# A minibinder against a bacterial NadR/Ttd14 AAA domain-containing protein

The target was a bacterial NadR/Ttd14 AAA domain-containing protein.

Target sequence: MEEQVKIALLGSHGVGKTTLCYDLAARLKRLDQSVEIVREVARQCPLPLNRQTTLAAQQWILHRQITDELAAANLADVVLCDRSALDNYAYLVARLGPRQELEPLVADWMRGYDALFKVPILQAPRYDGTRDLSEEFQVAIDRQIDELLVHFGSACVRLDPSRRARWPEDILRDVGLGNNPAQFGLFDGPG

Starting binder: MARRMTREERKARDAKIPQELLDALDEFIDRYSGDREDDKSPEELIAELTDRFRAFLADLDDDD

Predicted structure:
Amino acid sequence: MEEQVKIALLGSHGVGKTTLCYDLAARLKRLDQSVEIVREVARQCPLPLNRQTTLAAQQWILHRQITDELAAANLADVVLCDRSALDNYAYLVARLGPRQELEPLVADWMRGYDALFKVPILQAPRYDGTRDLSEEFQVAIDRQIDELLVHFGSACVRLDPSRRARWPEDILRDVGLGNNPAQFGLFDGPG
Amino acid sequence: MARRMTREERKARDAKIPQELLDALDEFIDRYSGDREDDKSPEELIAELTDRFRAFLADLDDDD
Repeated sequence: MEEQVKIALLGSHGVGKTTLCYDLAARLKRLDQSVEIVREVARQCPLPLNRQTTLAAQQWILHRQITDELAAANLADVVLCDRSALDNYAYLVARLGPRQELEPLVADWMRGYDALFKVPILQAPRYDGTRDLSEEFQVAIDRQIDELLVHFGSACVRLDPSRRARWPEDILRDVGLGNNPAQFGLFDGPG
Repeated sequence: MARRMTREERKARDAKIPQELLDALDEFIDRYSGDREDDKSPEELIAELTDRFRAFLADLDDDD
């Protein structure tokens, strides 16, 4: 009996969410689950990101993500979203401040994910301890996502940095799609 | 924490084809990029897009 699960990976840019999505998909396929990945859409935006167009571009990105998630529905046993509506709103808020007219939409959409996982920043300081402006923006977005998760009351599992190699296993166990060792080996139980 | 949608709520939402929303996005881009005589301010075009999405999603909630 088919039961669709919708999972979103949240986190700042450059933390490896896309790679984790592909790792998860490979594991799900070995478990005979079909997967549809909803990719982030920012690079598909037809508007530039400059002072005059930033609000319109960020609005497009948010709304297109929602549309792509709707289109992915019923295409697979598992839908993996590379970013959520909340992540996209975080970039908007970081650049332009909160937009009250958008918050009901984001809040409602966040209720449609079965599970949310926050991917932490793992990057160590450079050898000389310096950090450039792109790293500062990465941290600012990471912080903004944390603040918005509290603001919207969205339950989210935070992936443990010390378990990076095990994150796909941890996610699958949390959502009840873990390994079944009785069938193929000696791994402990399904999730 | 916010209430998660039930399986049945998700299935009802997901059964709708989002072509209406894709059309709204295309119209937004066309009108925003073609800022000629009749186009209103960029802010007004953005508000129209947001209102169309909120109306669409509100209809889904009302059907639940």

All structures here were predicted, and every verdict on binding came from scoring their interfaces, not from experiment.

## The binder's N-terminal loop and its helices

Let's begin with R4M and F53P. In the binder's opening loop, R4 had hydrogen-bonded to the backbone of target Y113 and A155, while F53, in the second helix, lay against target H63 and I66. Predicted binding was reduced, and the complex could not be modelled reliably. Proline disrupts helices, which made it a natural suspect, although either change could have been responsible.

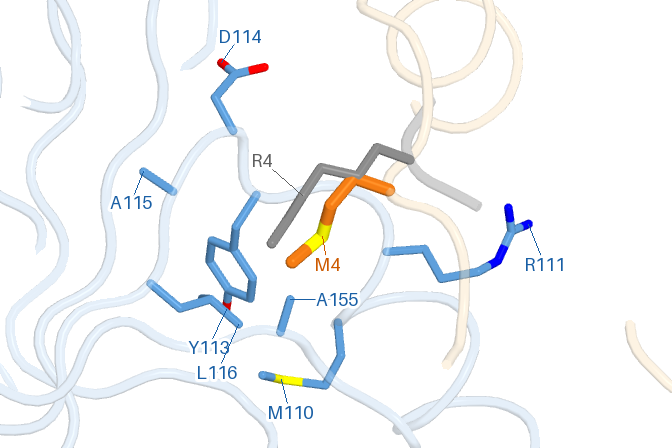
R4M near target Y113 and A155, with the old side chain gray, the new one orange and target residues blue. Each close-up shows one of several predicted models, with close polar atoms joined by dashes; some don't hold up in repeat predictions, and the text doesn't count them.

The next design combined F53L with R13A, which removed a first-helix arginine resting on target W109 near the like-charged K6. The pair was predicted to be harmless, so the starting binder remained our working design, the one to beat. The binder shifted, and A13 found no lasting partner. L53 still met target H63 and I66 and also reached L105, suggesting that another hydrophobic side chain could fill this spot.

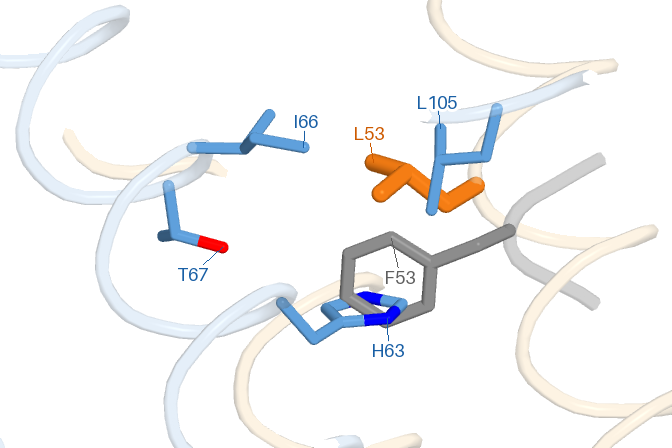
F53L with target H63, I66 and L105.

Then came R4Y and L25Y. Besides R4's backbone hydrogen bonds, these involved L25, which sat in the first helix against target W60, H63 and R64. The calculation disfavored the design and gave no dependable placement for it. Tyrosine may have been too bulky for the leucine's space, but its effect could not be separated from that of R4Y.

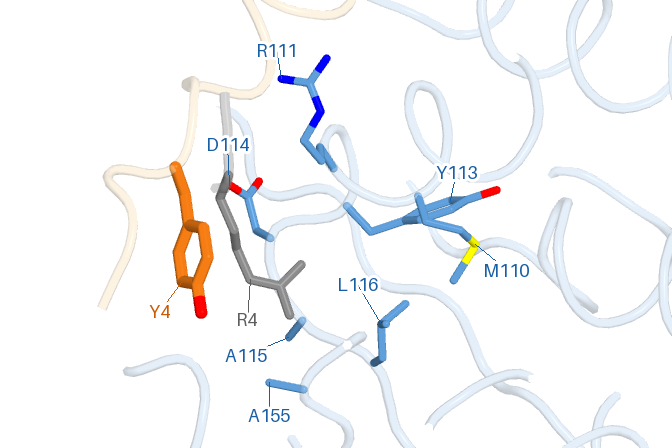
R4Y, laid onto the earlier design's pose, near target Y113 and A155.

Staying with the first helix, we come to P18F and L25D. P18 had touched target T67, L70 and A71, next to L25's patch on W60, H63 and R64. Predicted binding was weaker, again without a trustworthy pose. A large ring replacing a compact residue and a charge replacing a hydrophobic one were both plausible causes.

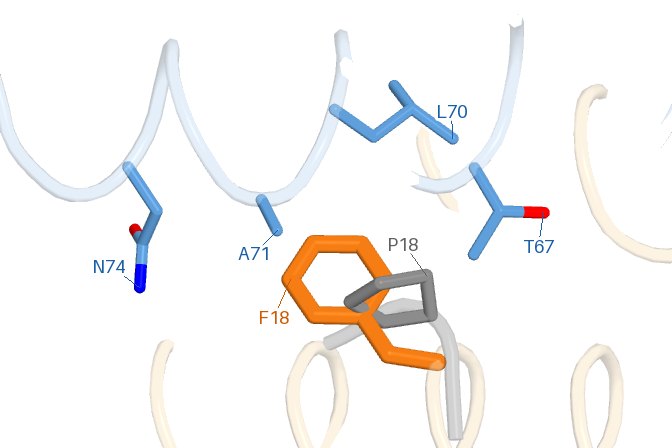
P18F with target T67, L70 and A71.

What about R4T with R7Y? These replaced the loop arginine and a first-helix arginine that formed a salt bridge with target E3. Predicted binding was unchanged, and neither change was kept. The new residues made no consistent contacts, and the pose moved: binder M5 left target R111, while binder F28, I46 and T50 picked up target Q59, L102 and L105, respectively. Apparently the helices could manage without those N-terminal contacts.

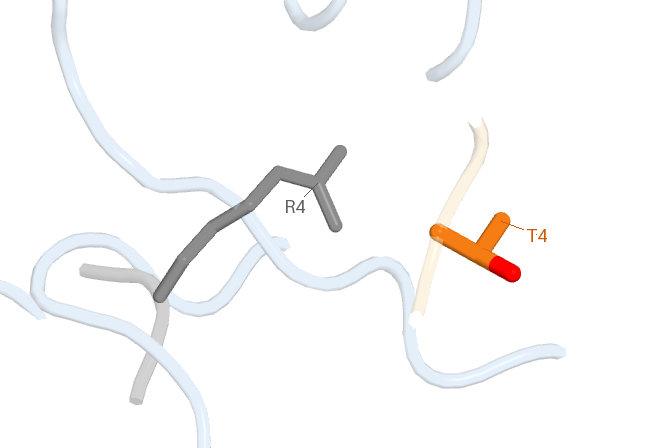
R4T, with the old binder laid onto the new pose and no target residue near enough to draw.

R7N removed the same salt bridge, this time alongside L57W, at a second-helix position touching target L105 and W109. This combination was predicted to be harmless and was set aside. N7 had no regular partner, W57 lay against target D108 and W109, and binder L21 reached target T67. Position 57 evidently had room for a larger side chain.

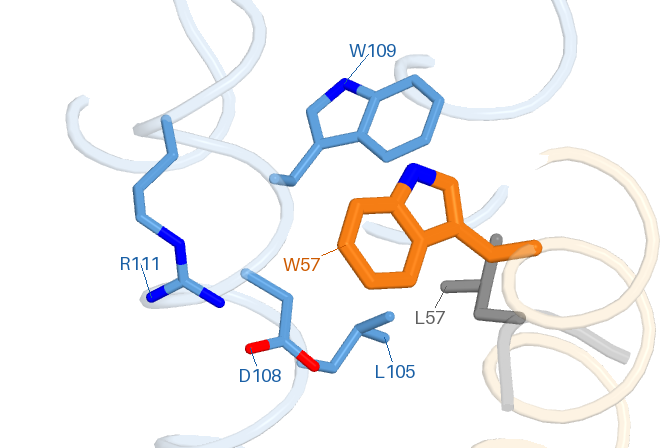
L57W with target L105, D108 and W109.

## The edges of the interface

Now consider two binder aspartates, changed by D14Y and D61A. D14, in the first helix, had rested on target A73, and D61, ending the second, sat near the like-charged target D108. Together the changes were predicted to be helpful, and both entered the working design. Y14 made a backbone hydrogen bond with target N74, A61 made no persistent contact, and binder R7 gained a salt bridge to target D77. Relief of repulsion at D108 could have contributed, as could the new contacts, but neither change was tested alone.

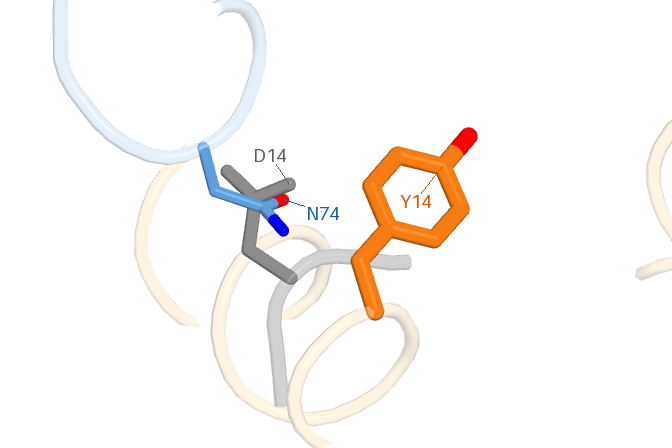
D14Y beside target N74, with the old binder laid onto the new pose.

The following design carried Y32N and R54A. At the far end of the first helix, Y32 had packed against target L47 and A56 and hydrogen-bonded to the backbone of Q52. R54, on the second helix, touched target P104 and L105. Predicted binding fell below the working design's. N32 still touched L47 and A56 but lacked the hydrogen bond, and A54 no longer held the target. Both side chains may simply have been too short.

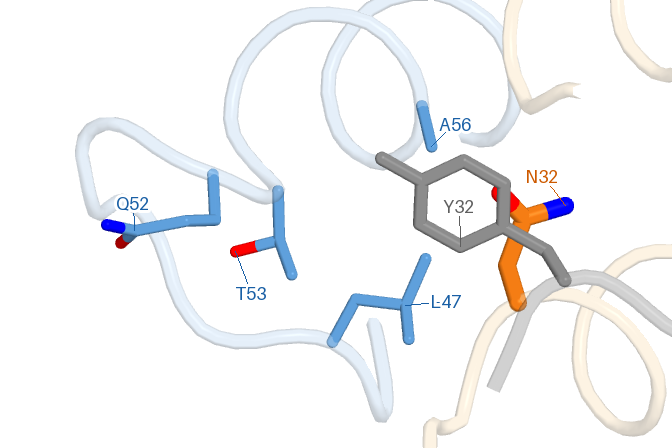
Y32N with target L47, Q52 and A56.

Next was a single change, L22Y, where the first-helix leucine had leaned on target R64 and T67. Predicted binding was improved, and Y22 was carried forward. The tyrosine preserved both contacts and added a hydrogen bond to target D68, while binder R10 and K11 gained contacts nearby. Its ring probably did the leucine's packing job while delivering a hydroxyl to the acid.

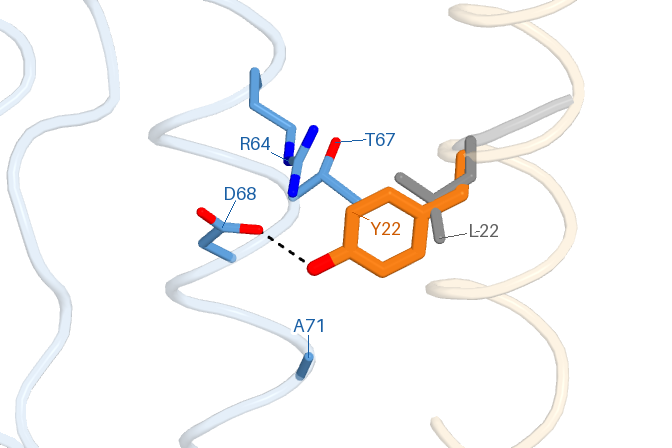
L22Y with target R64, T67 and D68.

## Along the first helix

L25D then returned on its own, replacing the leucine that lay against target W60, H63 and R64. It was predicted to be harmful. D25 still touched W60 and even formed a salt bridge with R64, but it lost H63, and binder F28 came away from target W60. The likely lesson was that an ion pair could not repay the loss of hydrophobic packing in the middle of the interface.

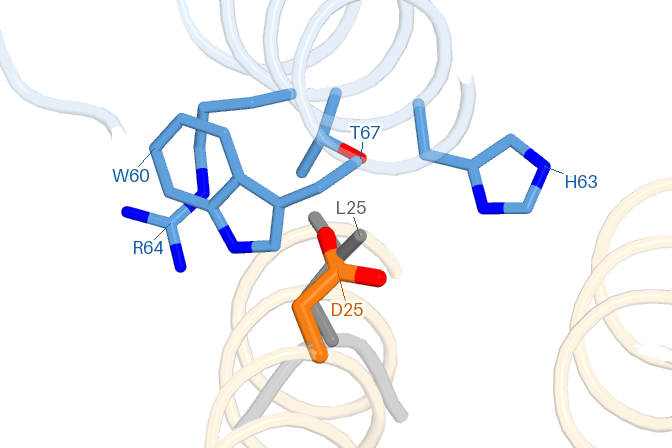
L25D with target W60, H63 and R64.

E8A changed a residue near the start of the first helix that had no regular contact with the target. Predicted binding stayed about the same, and the working design kept E8. The alanine was just as uninvolved, as we might expect outside the binding face.

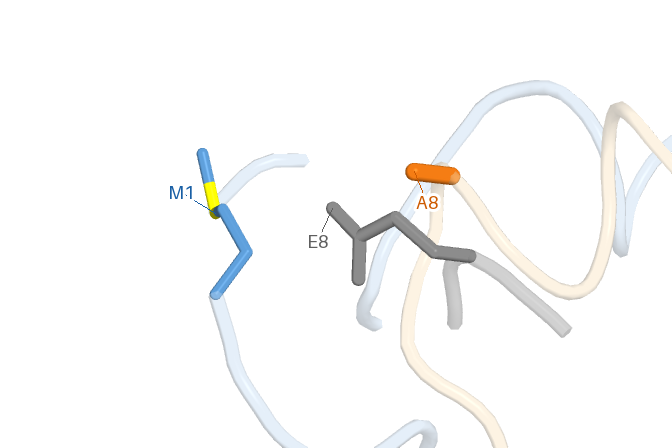
E8A near target M1.

Another design paired R7H with Y32Q. By now R7 only grazed the target around E2, S34 and L75 to D77, whereas Y32 still held target L47, A56 and the Q52 backbone. This pair was disfavored by the calculation. H7 made no lasting contact, and binder R10 and K11 lost packing against the target. Q32, like asparagine before it, kept L47 and A56 but missed Q52. That repetition suggested tyrosine's reach mattered, although both designs included a second change.

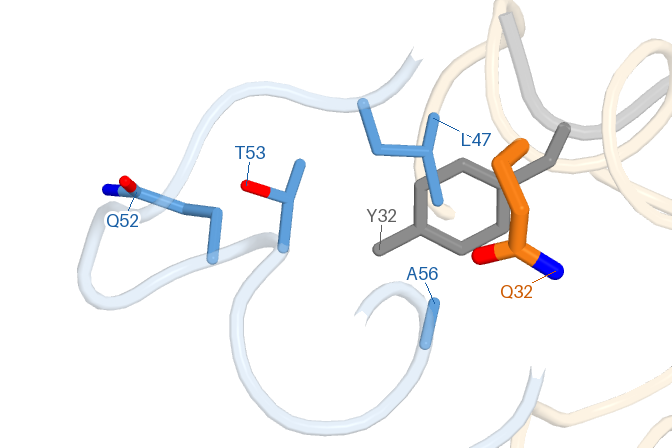
Y32Q with target L47, Q52 and A56.

## The second helix and its neighbors

At the end of the second helix, A61K replaced an alanine with no steady partner. The calculation was indifferent, so A61 stayed. The lysine formed a salt bridge with target D108 but also approached the positively charged R111. Attraction and repulsion may have roughly cancelled.

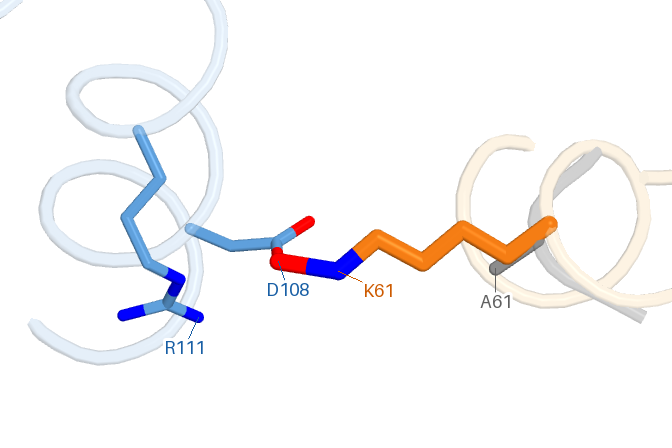
A61K with target D108 and R111.

Y22T and R54H altered one residue in each helix. Y22 had packed on target R64 and T67 and bonded to D68, while R54, in the working design, hydrogen-bonded to the backbone of target E101. The outcome was weaker predicted binding. T22 merely brushed T67, and H54 rested on target L105 instead. Each change gave up a hydrogen bond, and the loss at position 22 fitted the earlier gain from tyrosine, without proving it the cause.

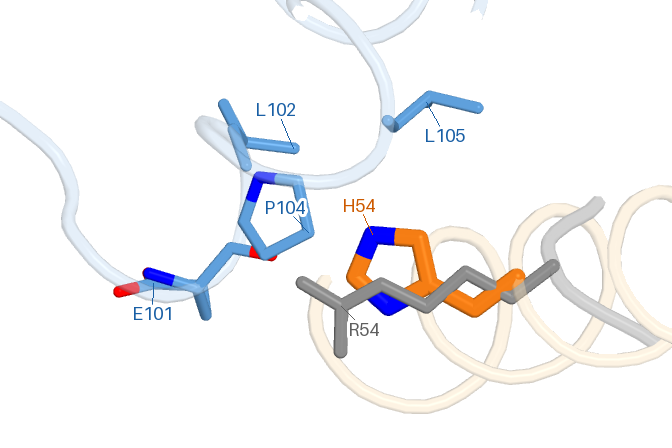
R54H with target E101 and L105.

We turn to F28L with L57R. In the first helix, F28 had covered target A56 and W60, and in the second, L57 touched target W109. Predicted binding was sharply reduced. L28 retained only W60. R57 touched W109 and engaged target D108 through a salt bridge and a backbone hydrogen bond, but binder T50 lost its bond to target Q59. The smaller residue at 28, a charge beside W109, or both might have unsettled the packing.

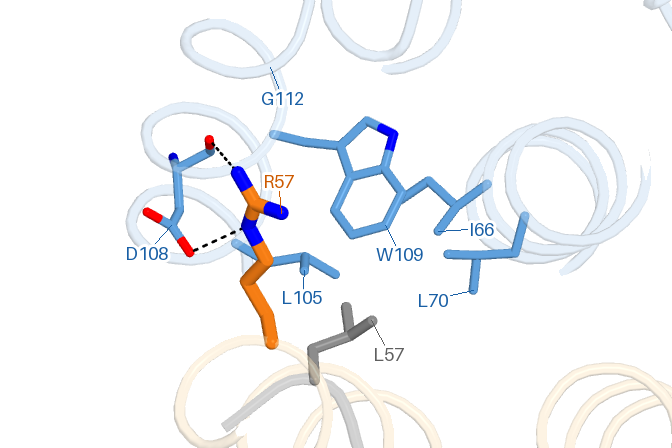
L57R with target D108 and W109.

P18A and L57M replaced the first-helix proline against target L70 and A71 and the second-helix leucine against target W109. Predicted binding was much stronger, and both changes joined the working design. A18 kept the proline's contacts, M57 spread across target L105, D108 and W109, and binder R7 bonded to the backbone of target N74 and A76. Alanine may have made a more regular helix, and flexible methionine may have fitted the surface more closely, but the credit could not be divided.

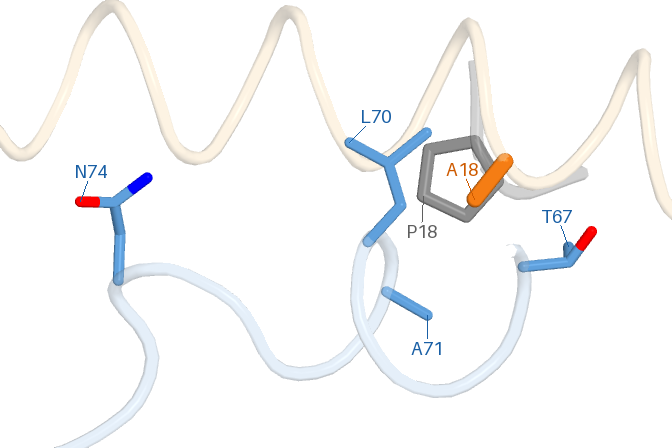
P18A with target L70 and A71.

## The interface as a whole

That design was the best overall. It carried D14Y, P18A, L22Y, L57M and D61A, and its predicted binding was far stronger than the starting binder's, with a confidently modelled interface.

Final binder: MARRMTREERKARYAKIAQELYDALDEFIDRYSGDREDDKSPEELIAELTDRFRAFMADLADDD

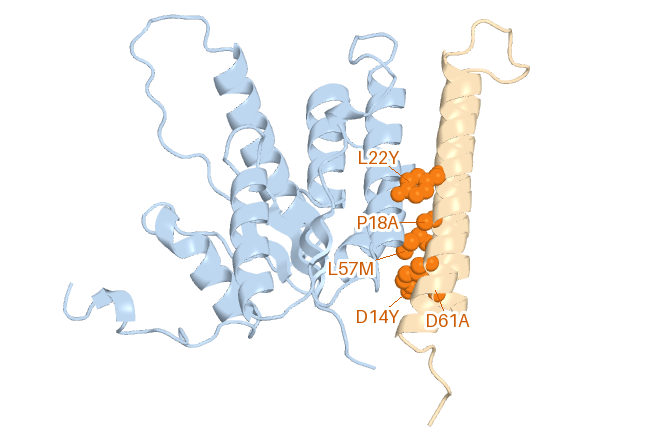
The final complex, with the target pale blue, the binder pale orange and side chains that differ from the start as orange spheres.

So what did this target want? The predictions favored two helices presenting a largely hydrophobic face to the target helix running from L55 to A71. On the binder's first helix, that meant L25 against target W60, H63 and R64, with F28 and I29 covering the target's A56 and L47 region. Tyrosine suited binder positions 22 and 32, where it could both pack and hydrogen-bond, to target D68 and the Q52 backbone. Near target L70, the favored design had tyrosine at 14 and a small alanine at 18.

On the binder's second helix, I46, L49 and F53 continued the hydrophobic face, with leucine also tolerated at 53, and T50 bonded to target Q59. Methionine at 57, favored together with A18, covered target L105 and W109. Alanine or lysine served equally at 61.

The calculations argued against a charge at binder position 25. Less certainly, since these changes came in pairs, they argued against proline at 53, bulky rings at 18 or 25, arginine at 57, and shorter side chains at 22, 28, 32 or 54. Above all, the predictions favored preserving hydrophobic packing and adding hydrogen bonds around it, rather than trading it for a salt bridge.